Binder variants against a lipoyl-binding domain-containing protein

The target was a lipoyl-binding domain-containing protein from Actinomycetota.

Target sequence: MNEPMHASGEALLVPERVIVAPTVGVFRPLESSDNDAGDQLAEGQPIGVVEGPGTATPVRSPFAGELVGMLAHPGERLREGQPVAWLRVA

Starting binder: HLLDFAALLKKFPPPKRSSDLVGMKAAFEAMWDQVSHFLTSGGKISAADYERYRLFFEFVRKFKKYENEGLALDEAEARRTGRPPSQ

Predicted starting complex, target first:
């Protein structure tokens, strides 16, 4: 019995991920997650909050990975979906 | 209309002050709008889009470098003029 032929897809699996703002508001990073390239993030780990009128929404990494750098500045006004941090997963 | 990421990567000179980067920040946001849908999910990207993905992250590295340089130049100017560093 011969194995079936496989067609390779064109999709590439890349290690980079971007954490985005969950809502509009002002970004406040956590001090412990403050911008050290190489920091290891756990899945679900908060890296800051987005503050709105009477609200503070956590920005959580949906991925475990190594922080490459922050893309949002402390105090920056973000729109929903705007990039906050860049990481690399294994 | 697709932006020319390679042209944008070459468009911006090093800053002399942080406020010089308003245009580069606008370009970053426009490029993000064109790549966001494949950079926020499981890391799959078509081979046809790979070059734009690579150029986007090269632009991000350059933009972050220039932001740090602009802030350092602002601080140096404040120190040279004797103004408080709160600027």
């Amino acid at each position: 019995m011969n194995e079936p032929m496989h067609a390779s897809g064109e999709a590439l699996l890349v290690p980079e991920r971007v954490i985005v703002a969950p809502t509009v508001g002002v970004f406040r990073p956590l001090e412990s997650s403050d911008n050290d390239a190489g920091d290891q993030l756990a899945e679900g780990q908060p890296i800051g909050v987005v503050e709105g009128p009477g609200t503070a929404t956590p920005v959580r990494s949906p991925f475990a990975g190594e922080l490459v750098g922050m893309l949002a500045h402390p105090g920056e006004r973000l729109r929903e979906g705007q990039p906050v941090a860049w990481l690399r997963v294994a | 209309h697709l932006l020319d990421f390679a042209a944008l990567l070459k468009k911006f000179p090093p800053p002399k002050r942080s406020s010089d980067l308003v245009g580069m920040k606008a370009a970053f946001e426009a490029m993000w709008d064109q790549v966001s849908h494949f950079l926020t999910s499981g890391g799959k990207i078509s081979a046809a889009d790979y070059e734009r993905y690579r150029l986007f992250f090269e632009f991000v590295r350059k933009f972050k470098k220039y932001e740090n340089e602009g802030l350092a130049l602002d601080e140096a100017e404040a120190r040279r003029t004797g103004r408080p560093p709160s600027q």

All structures and binding effects described here were predicted by computation rather than measured.

Design 1 changed binder Asp33 to Asn and Leu39 to Tyr, a probable wash for binding. Both sat on the binder's second helix. Position 33 had no lasting contact in either form, while Tyr39 kept leucine's packing and backbone hydrogen bond with target Val18 and also touched target Glu16. The starting binder remained the baseline, the best design so far and the parent of the next variant.

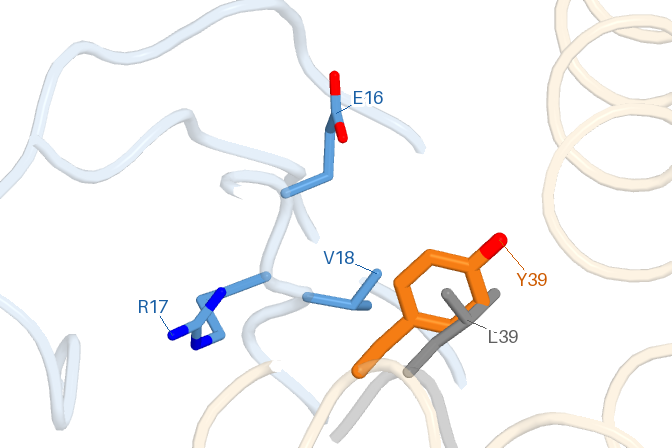
Leu39 to Tyr near target Glu16, Arg17 and Val18, with the old side chain gray, the new one orange and target residues blue. Dashes in these pictures mark polar contacts in a single prediction; the discussion ignores those that don't recur across predictions.

Given Trp32 to Ile and Glu67 to Thr in design 2, binding was expected to be greatly diminished. On the second helix, Trp32 had rested on target Val18, Val20 and Pro83 and hydrogen-bonded to the backbone of target Gly81. On the third, Glu67 had hydrogen-bonded to target His73. The variant could not be placed reliably on the target, and neither change could be blamed alone.

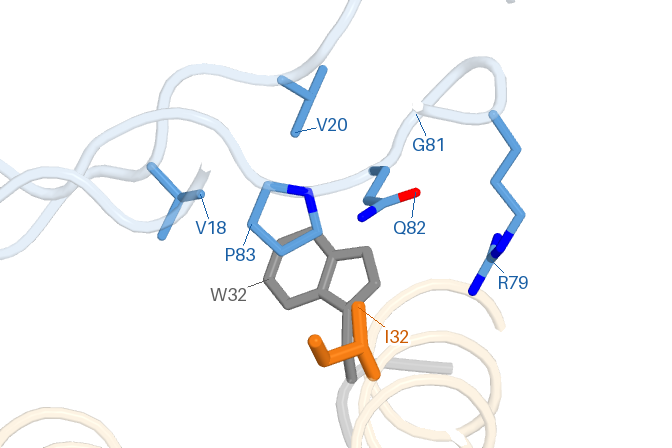
Trp32 to Ile, overlaid on the earlier pose, with target Val18, Val20, Gly81 and Pro83.

Design 3 changed Asp33 to Glu, and predicted binding moved in neither direction. The longer side chain formed a salt bridge with target Arg79, while binder Glu67 stopped packing against target His73. The new ion pair brought no evident net benefit.

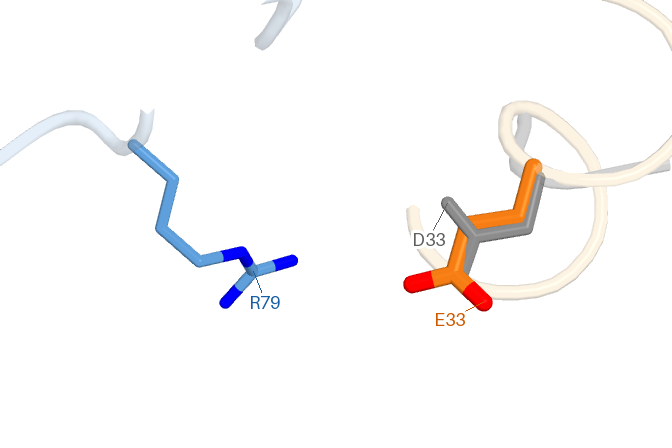
Asp33 to Glu beside target Arg79.

The computed verdict on design 4, Leu39 to Gln, was greatly improved binding. Leucine had contacted only target Val18. Glutamine lay against target Arg17, Val18 and Phe63 and hydrogen-bonded to the Val18 backbone, suggesting that a longer, unbranched side chain fitted better. Elsewhere, binder Phe28 gained packing with target Leu71, and binder Tyr53 lost packing with target Glu16. This became the baseline.

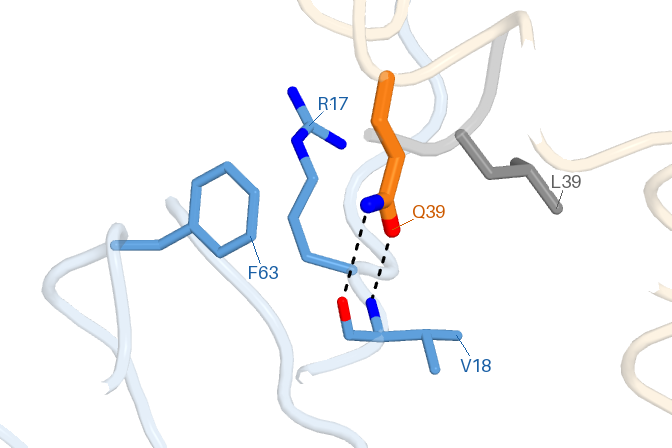
Leu39 to Gln with target Arg17, Val18 and Phe63, the old binder overlaid on the new pose.

Phe38 to His, in design 5, yielded a binder predicted to match the baseline. Neither ring engaged the target consistently from this second-helix position, which may explain the tolerance. Binder Arg61 gained a salt bridge with target Glu16, while binder Ile45 lost contact with target Val14.

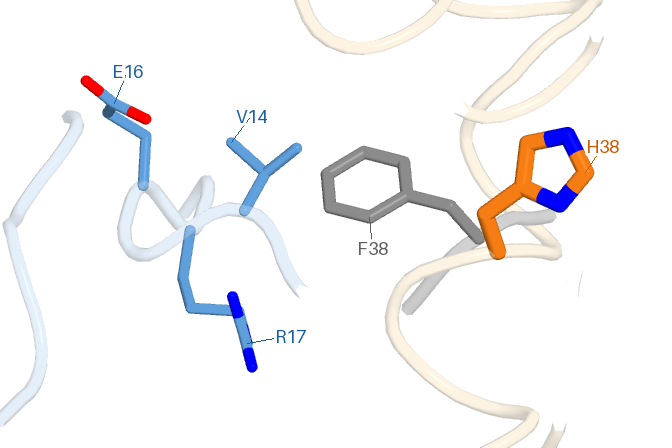
Phe38 to His with target Val14, Glu16 and Arg17.

Design 6 set Phe57 to Met against the baseline, and the predicted advantage went to the baseline. From the third helix, phenylalanine had spanned target Glu16, Val18 and Trp86. Methionine no longer reached Val18, so the broad ring probably covered these strand residues better.

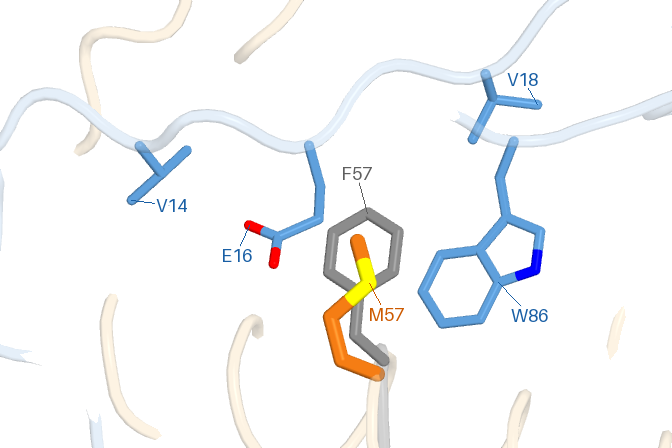
Phe57 to Met with target Val14, Glu16, Val18 and Trp86.

Design 7 combined Gly43 to Gln with Glu67 to Tyr, a large predicted impairment. Gly43, in a binder loop, had shared a backbone hydrogen bond with target Val14, whereas glutamine only grazed target Leu13. Tyr67 still leaned on target His73 but lacked glutamate's hydrogen bond. Either loss could have contributed.

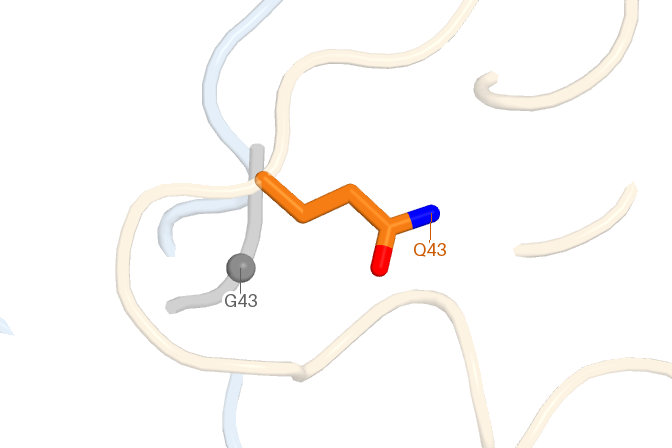
Gly43 to Gln, the old binder overlaid on the new pose, with no target residue near enough to draw.

With Trp32 to Val alone, design 8 was expected to bind far more weakly. No dependable bound arrangement emerged. Valine is hydrophobic but probably too small to cover target Val18, Val20 and Pro83, and its side chain cannot donate a hydrogen bond to target Gly81.

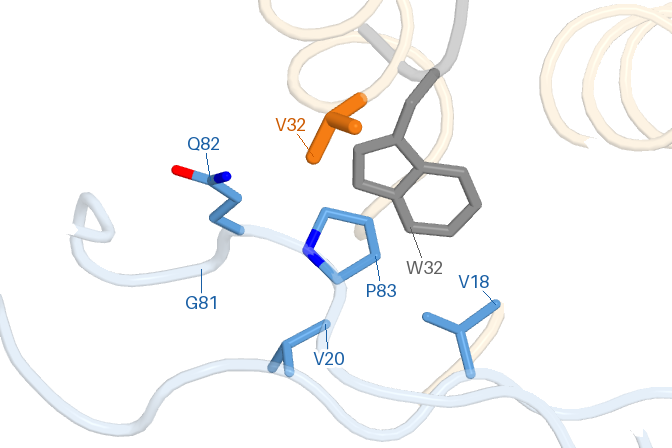
Trp32 to Val with target Val18, Val20, Gly81 and Pro83.

Design 9 changed Trp32 to Gln and Gln39 to Met, and predicted binding went sharply downward. The complex was too uncertain for new contacts to be assigned. Losing tryptophan's large ring was a plausible cause, given design 8, although this pair did not separate the two changes.

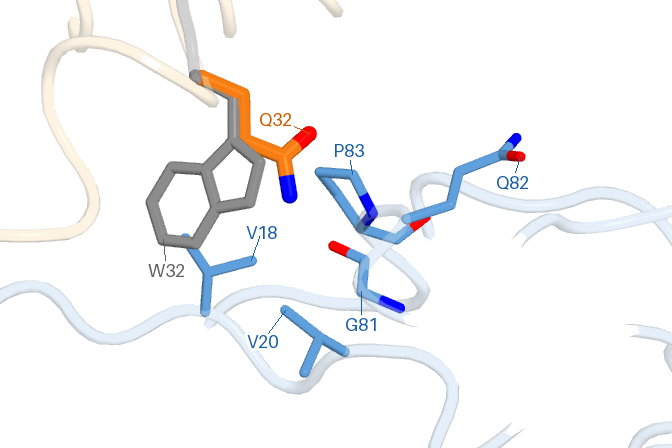
Trp32 to Gln, overlaid on the earlier pose, with target Val18, Val20, Gly81 and Pro83.

For design 10, Glu67 to Gln, the modelled verdict was greatly reduced binding. Glutamine lost both the hydrogen bond and the packing with target His73. Backbone hydrogen bonds from binder Gly43 and Ile45 to target Val14 and Leu12 also disappeared. Since the two side chains are similar in size, the charged carboxylate probably mattered.

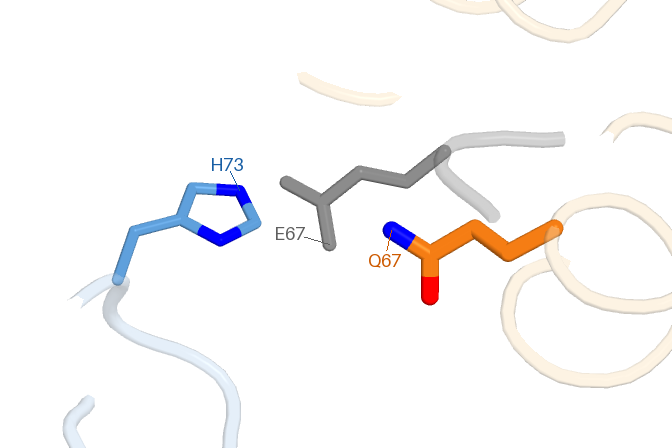
Glu67 to Gln beside target His73.

Gln39 to Phe, in design 11, yielded a much looser binder in the prediction. The ring touched target Arg17 and Val18 but lost target Phe63 and the hydrogen bond to Val18. Binder Phe28 and Val60 also came away from target Leu71 and Trp86, respectively, despite gains elsewhere. A rigid ring seemed a poor substitute for a flexible chain.

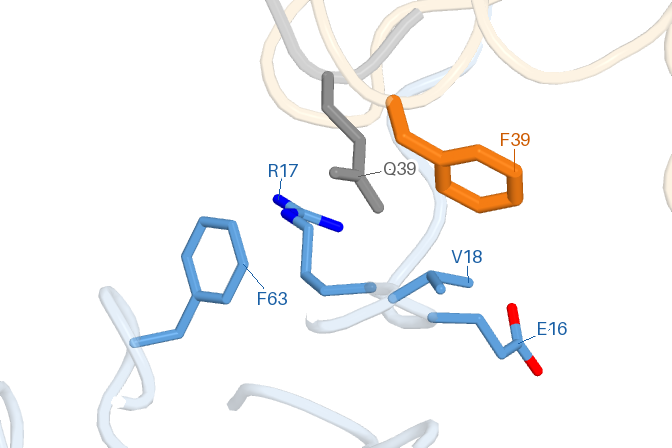
Gln39 to Phe with target Glu16, Arg17, Val18 and Phe63.

Design 12 compared Glu67 to Thr with the baseline, which held a large predicted advantage. Threonine stayed against target His73 without hydrogen-bonding to it, suggesting that simply touching the histidine was not enough.

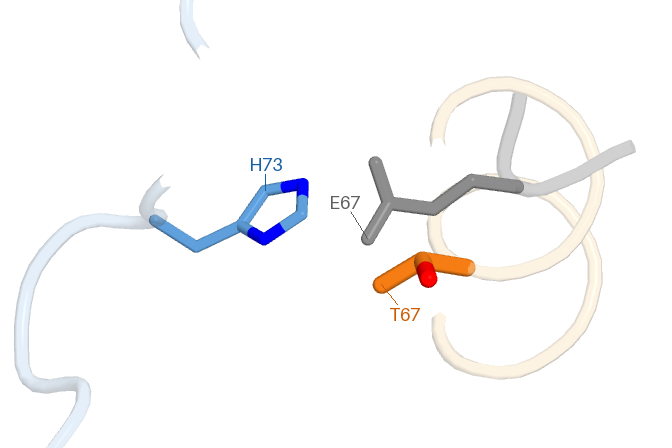
Glu67 to Thr beside target His73.

Design 13, Lys64 to Arg, was predicted to be a severe impairment. From the third helix, lysine had hydrogen-bonded to the backbone of target Met70. Arginine lay against target Leu71 instead. The charge was preserved, so the loss probably reflected the bulkier group's failure to reproduce that bond.

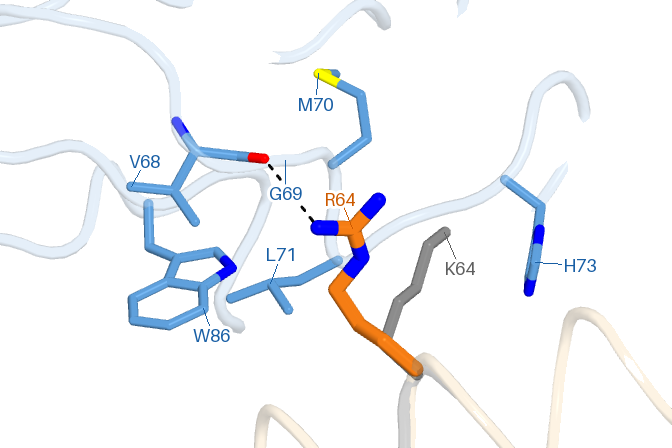
Lys64 to Arg with target Met70, Leu71, His73 and Trp86.

Given Glu29 to Ile and Phe38 to Leu, design 14 was expected to bind better. Glu29, on the second helix, had hydrogen-bonded to target Gln82 but sat near the like charge of target Glu76. Isoleucine packed against Gln82 without that repulsion, while Leu38 only brushed target Leu12. Binder Arg61 gained a salt bridge with target Glu16, although binder Gly43 and Ile45 lost their backbone bonds to the target. Charge relief may have helped, but neither change was tested alone. Both entered the baseline.

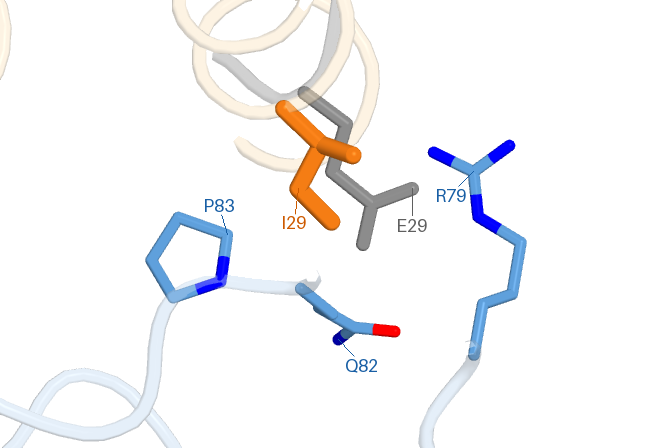
Glu29 to Ile with target Arg79, Gln82 and Pro83.

Design 15 changed Gln39 to Leu, and predicted binding fell steeply. Leucine only skimmed target Glu16 and Val18, losing target Arg17 and Phe63. The binder shifted, regaining its loop's backbone hydrogen bonds but giving up the salt bridge between its Arg61 and target Glu16. As in design 4, the branched side chain appeared to fit less well.

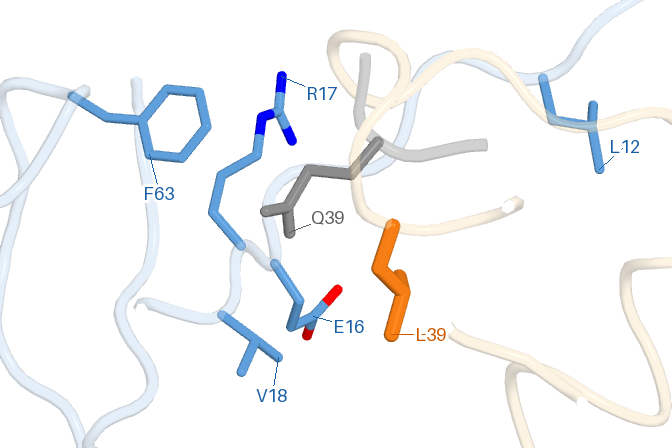
Gln39 to Leu with target Glu16, Arg17, Val18 and Phe63.

The computed verdict on design 16, Tyr50 to Gln, was improved binding. Tyrosine, early in the third helix, had rested on target Leu13 and Val14. Glutamine lay against target Leu12 and Leu13 and hydrogen-bonded to the Leu13 backbone, which may have secured this target loop better. The change joined the baseline.

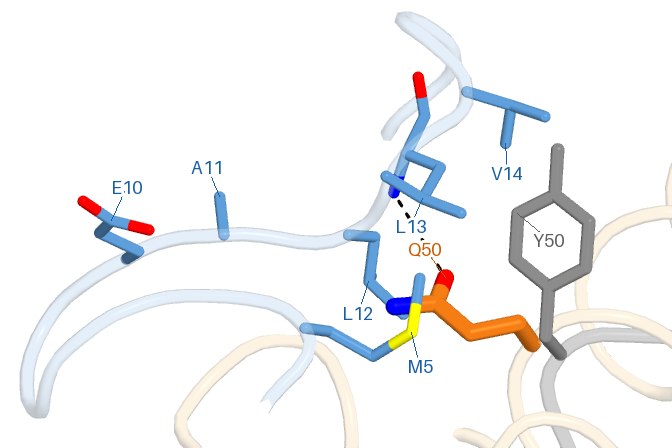
Tyr50 to Gln with target Leu12, Leu13 and Val14.

Val60 to Leu, in design 17, yielded a binder modelled as equivalent to the baseline. The larger third-helix residue kept target Trp86 and also reached target Leu71. Nearby, binder Lys64 traded Leu71 for Trp86, and binder Arg61 left Trp86, so gains and losses may have cancelled. Valine was retained.

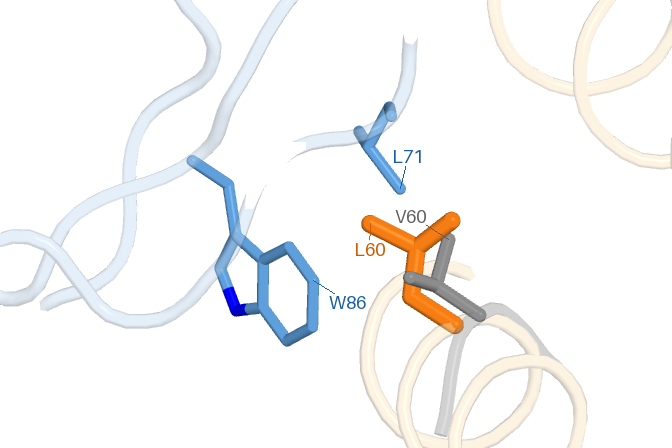
Val60 to Leu with target Leu71 and Trp86.

Design 18 set Gly42 to Ser and Ile45 to Asn against the baseline, for a predicted tie. In the binder loop, serine lost glycine's faint contacts with target Ser8 and Gly9. Asparagine replaced packing against target Leu12 with glancing contacts from target Glu10 to Leu12. These positions seemed to contribute little in this baseline, and neither change was kept.

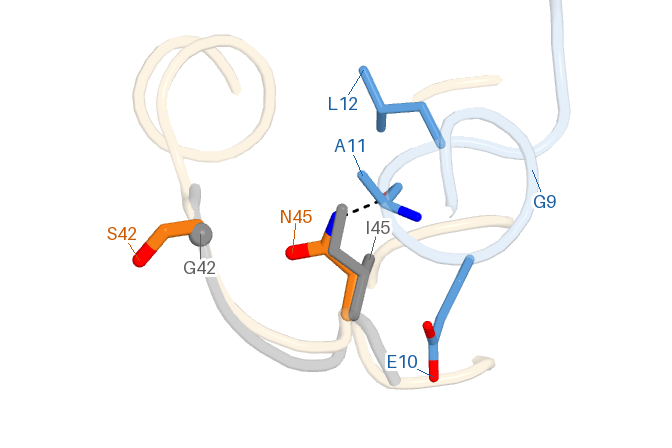
Ile45 to Asn and Gly42 to Ser with target Gly9, Glu10, Ala11 and Leu12.

Design 19, Gln39 to Met, was a predicted wash, and glutamine stayed. Methionine kept the packing with target Arg17, Val18 and Phe63 without the hydrogen bond. Reaching Phe63, which leucine, tyrosine and phenylalanine had not done, therefore seemed more important than polarity. The result also pointed to the tryptophan change as the likely problem in design 9.

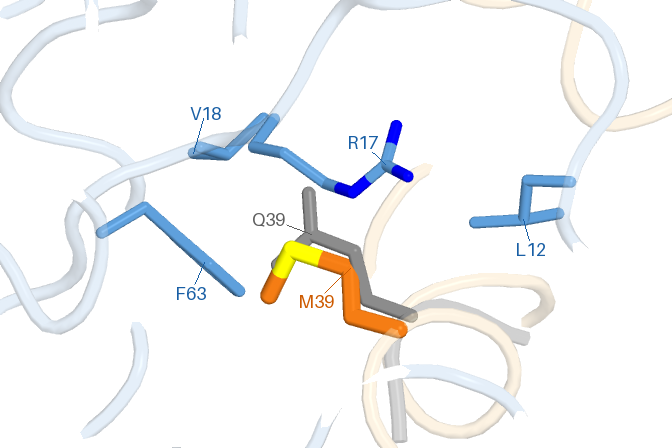
Gln39 to Met with target Leu12, Arg17, Val18 and Phe63.

Design 16 was the best overall and was predicted, with a confidently modelled interface, to bind far better than the start. It carried Glu29 to Ile, Phe38 to Leu, Leu39 to Gln and Tyr50 to Gln.

Final binder: HLLDFAALLKKFPPPKRSSDLVGMKAAFIAMWDQVSHLQTSGGKISAADQERYRLFFEFVRKFKKYENEGLALDEAEARRTGRPPSQ

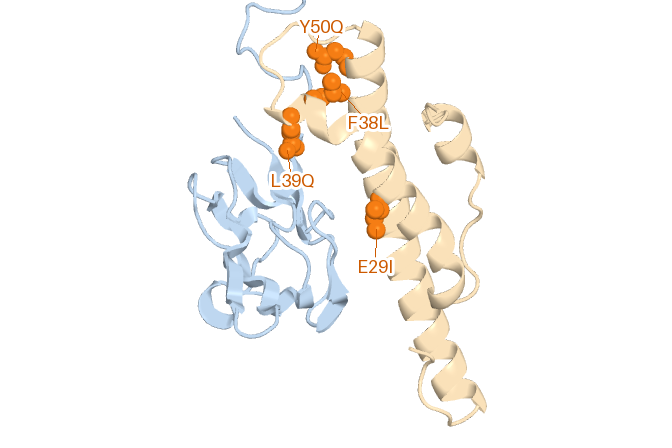
The final complex, with the target pale blue, the binder pale orange and side chains differing from the start as orange spheres.

The predictions favored large aromatic residues over the target surface around Val18, namely binder Trp32 and Phe57, with a flexible, unbranched Gln or Met at binder position 39 reaching target Phe63. They also favored specific polar partners: binder Glu67 for target His73, and binder Lys64 and Gln50 for the backbones of target Met70 and Leu13. Binder Ile29 and Leu38 were favored as a pair, while binder positions 33, 38, 42, 45 and 60 tolerated the changes tried. The predictions argued against smaller residues at binder position 32, leucine or aromatic rings at 39, methionine at 57, and even conservative replacements at 64 and 67.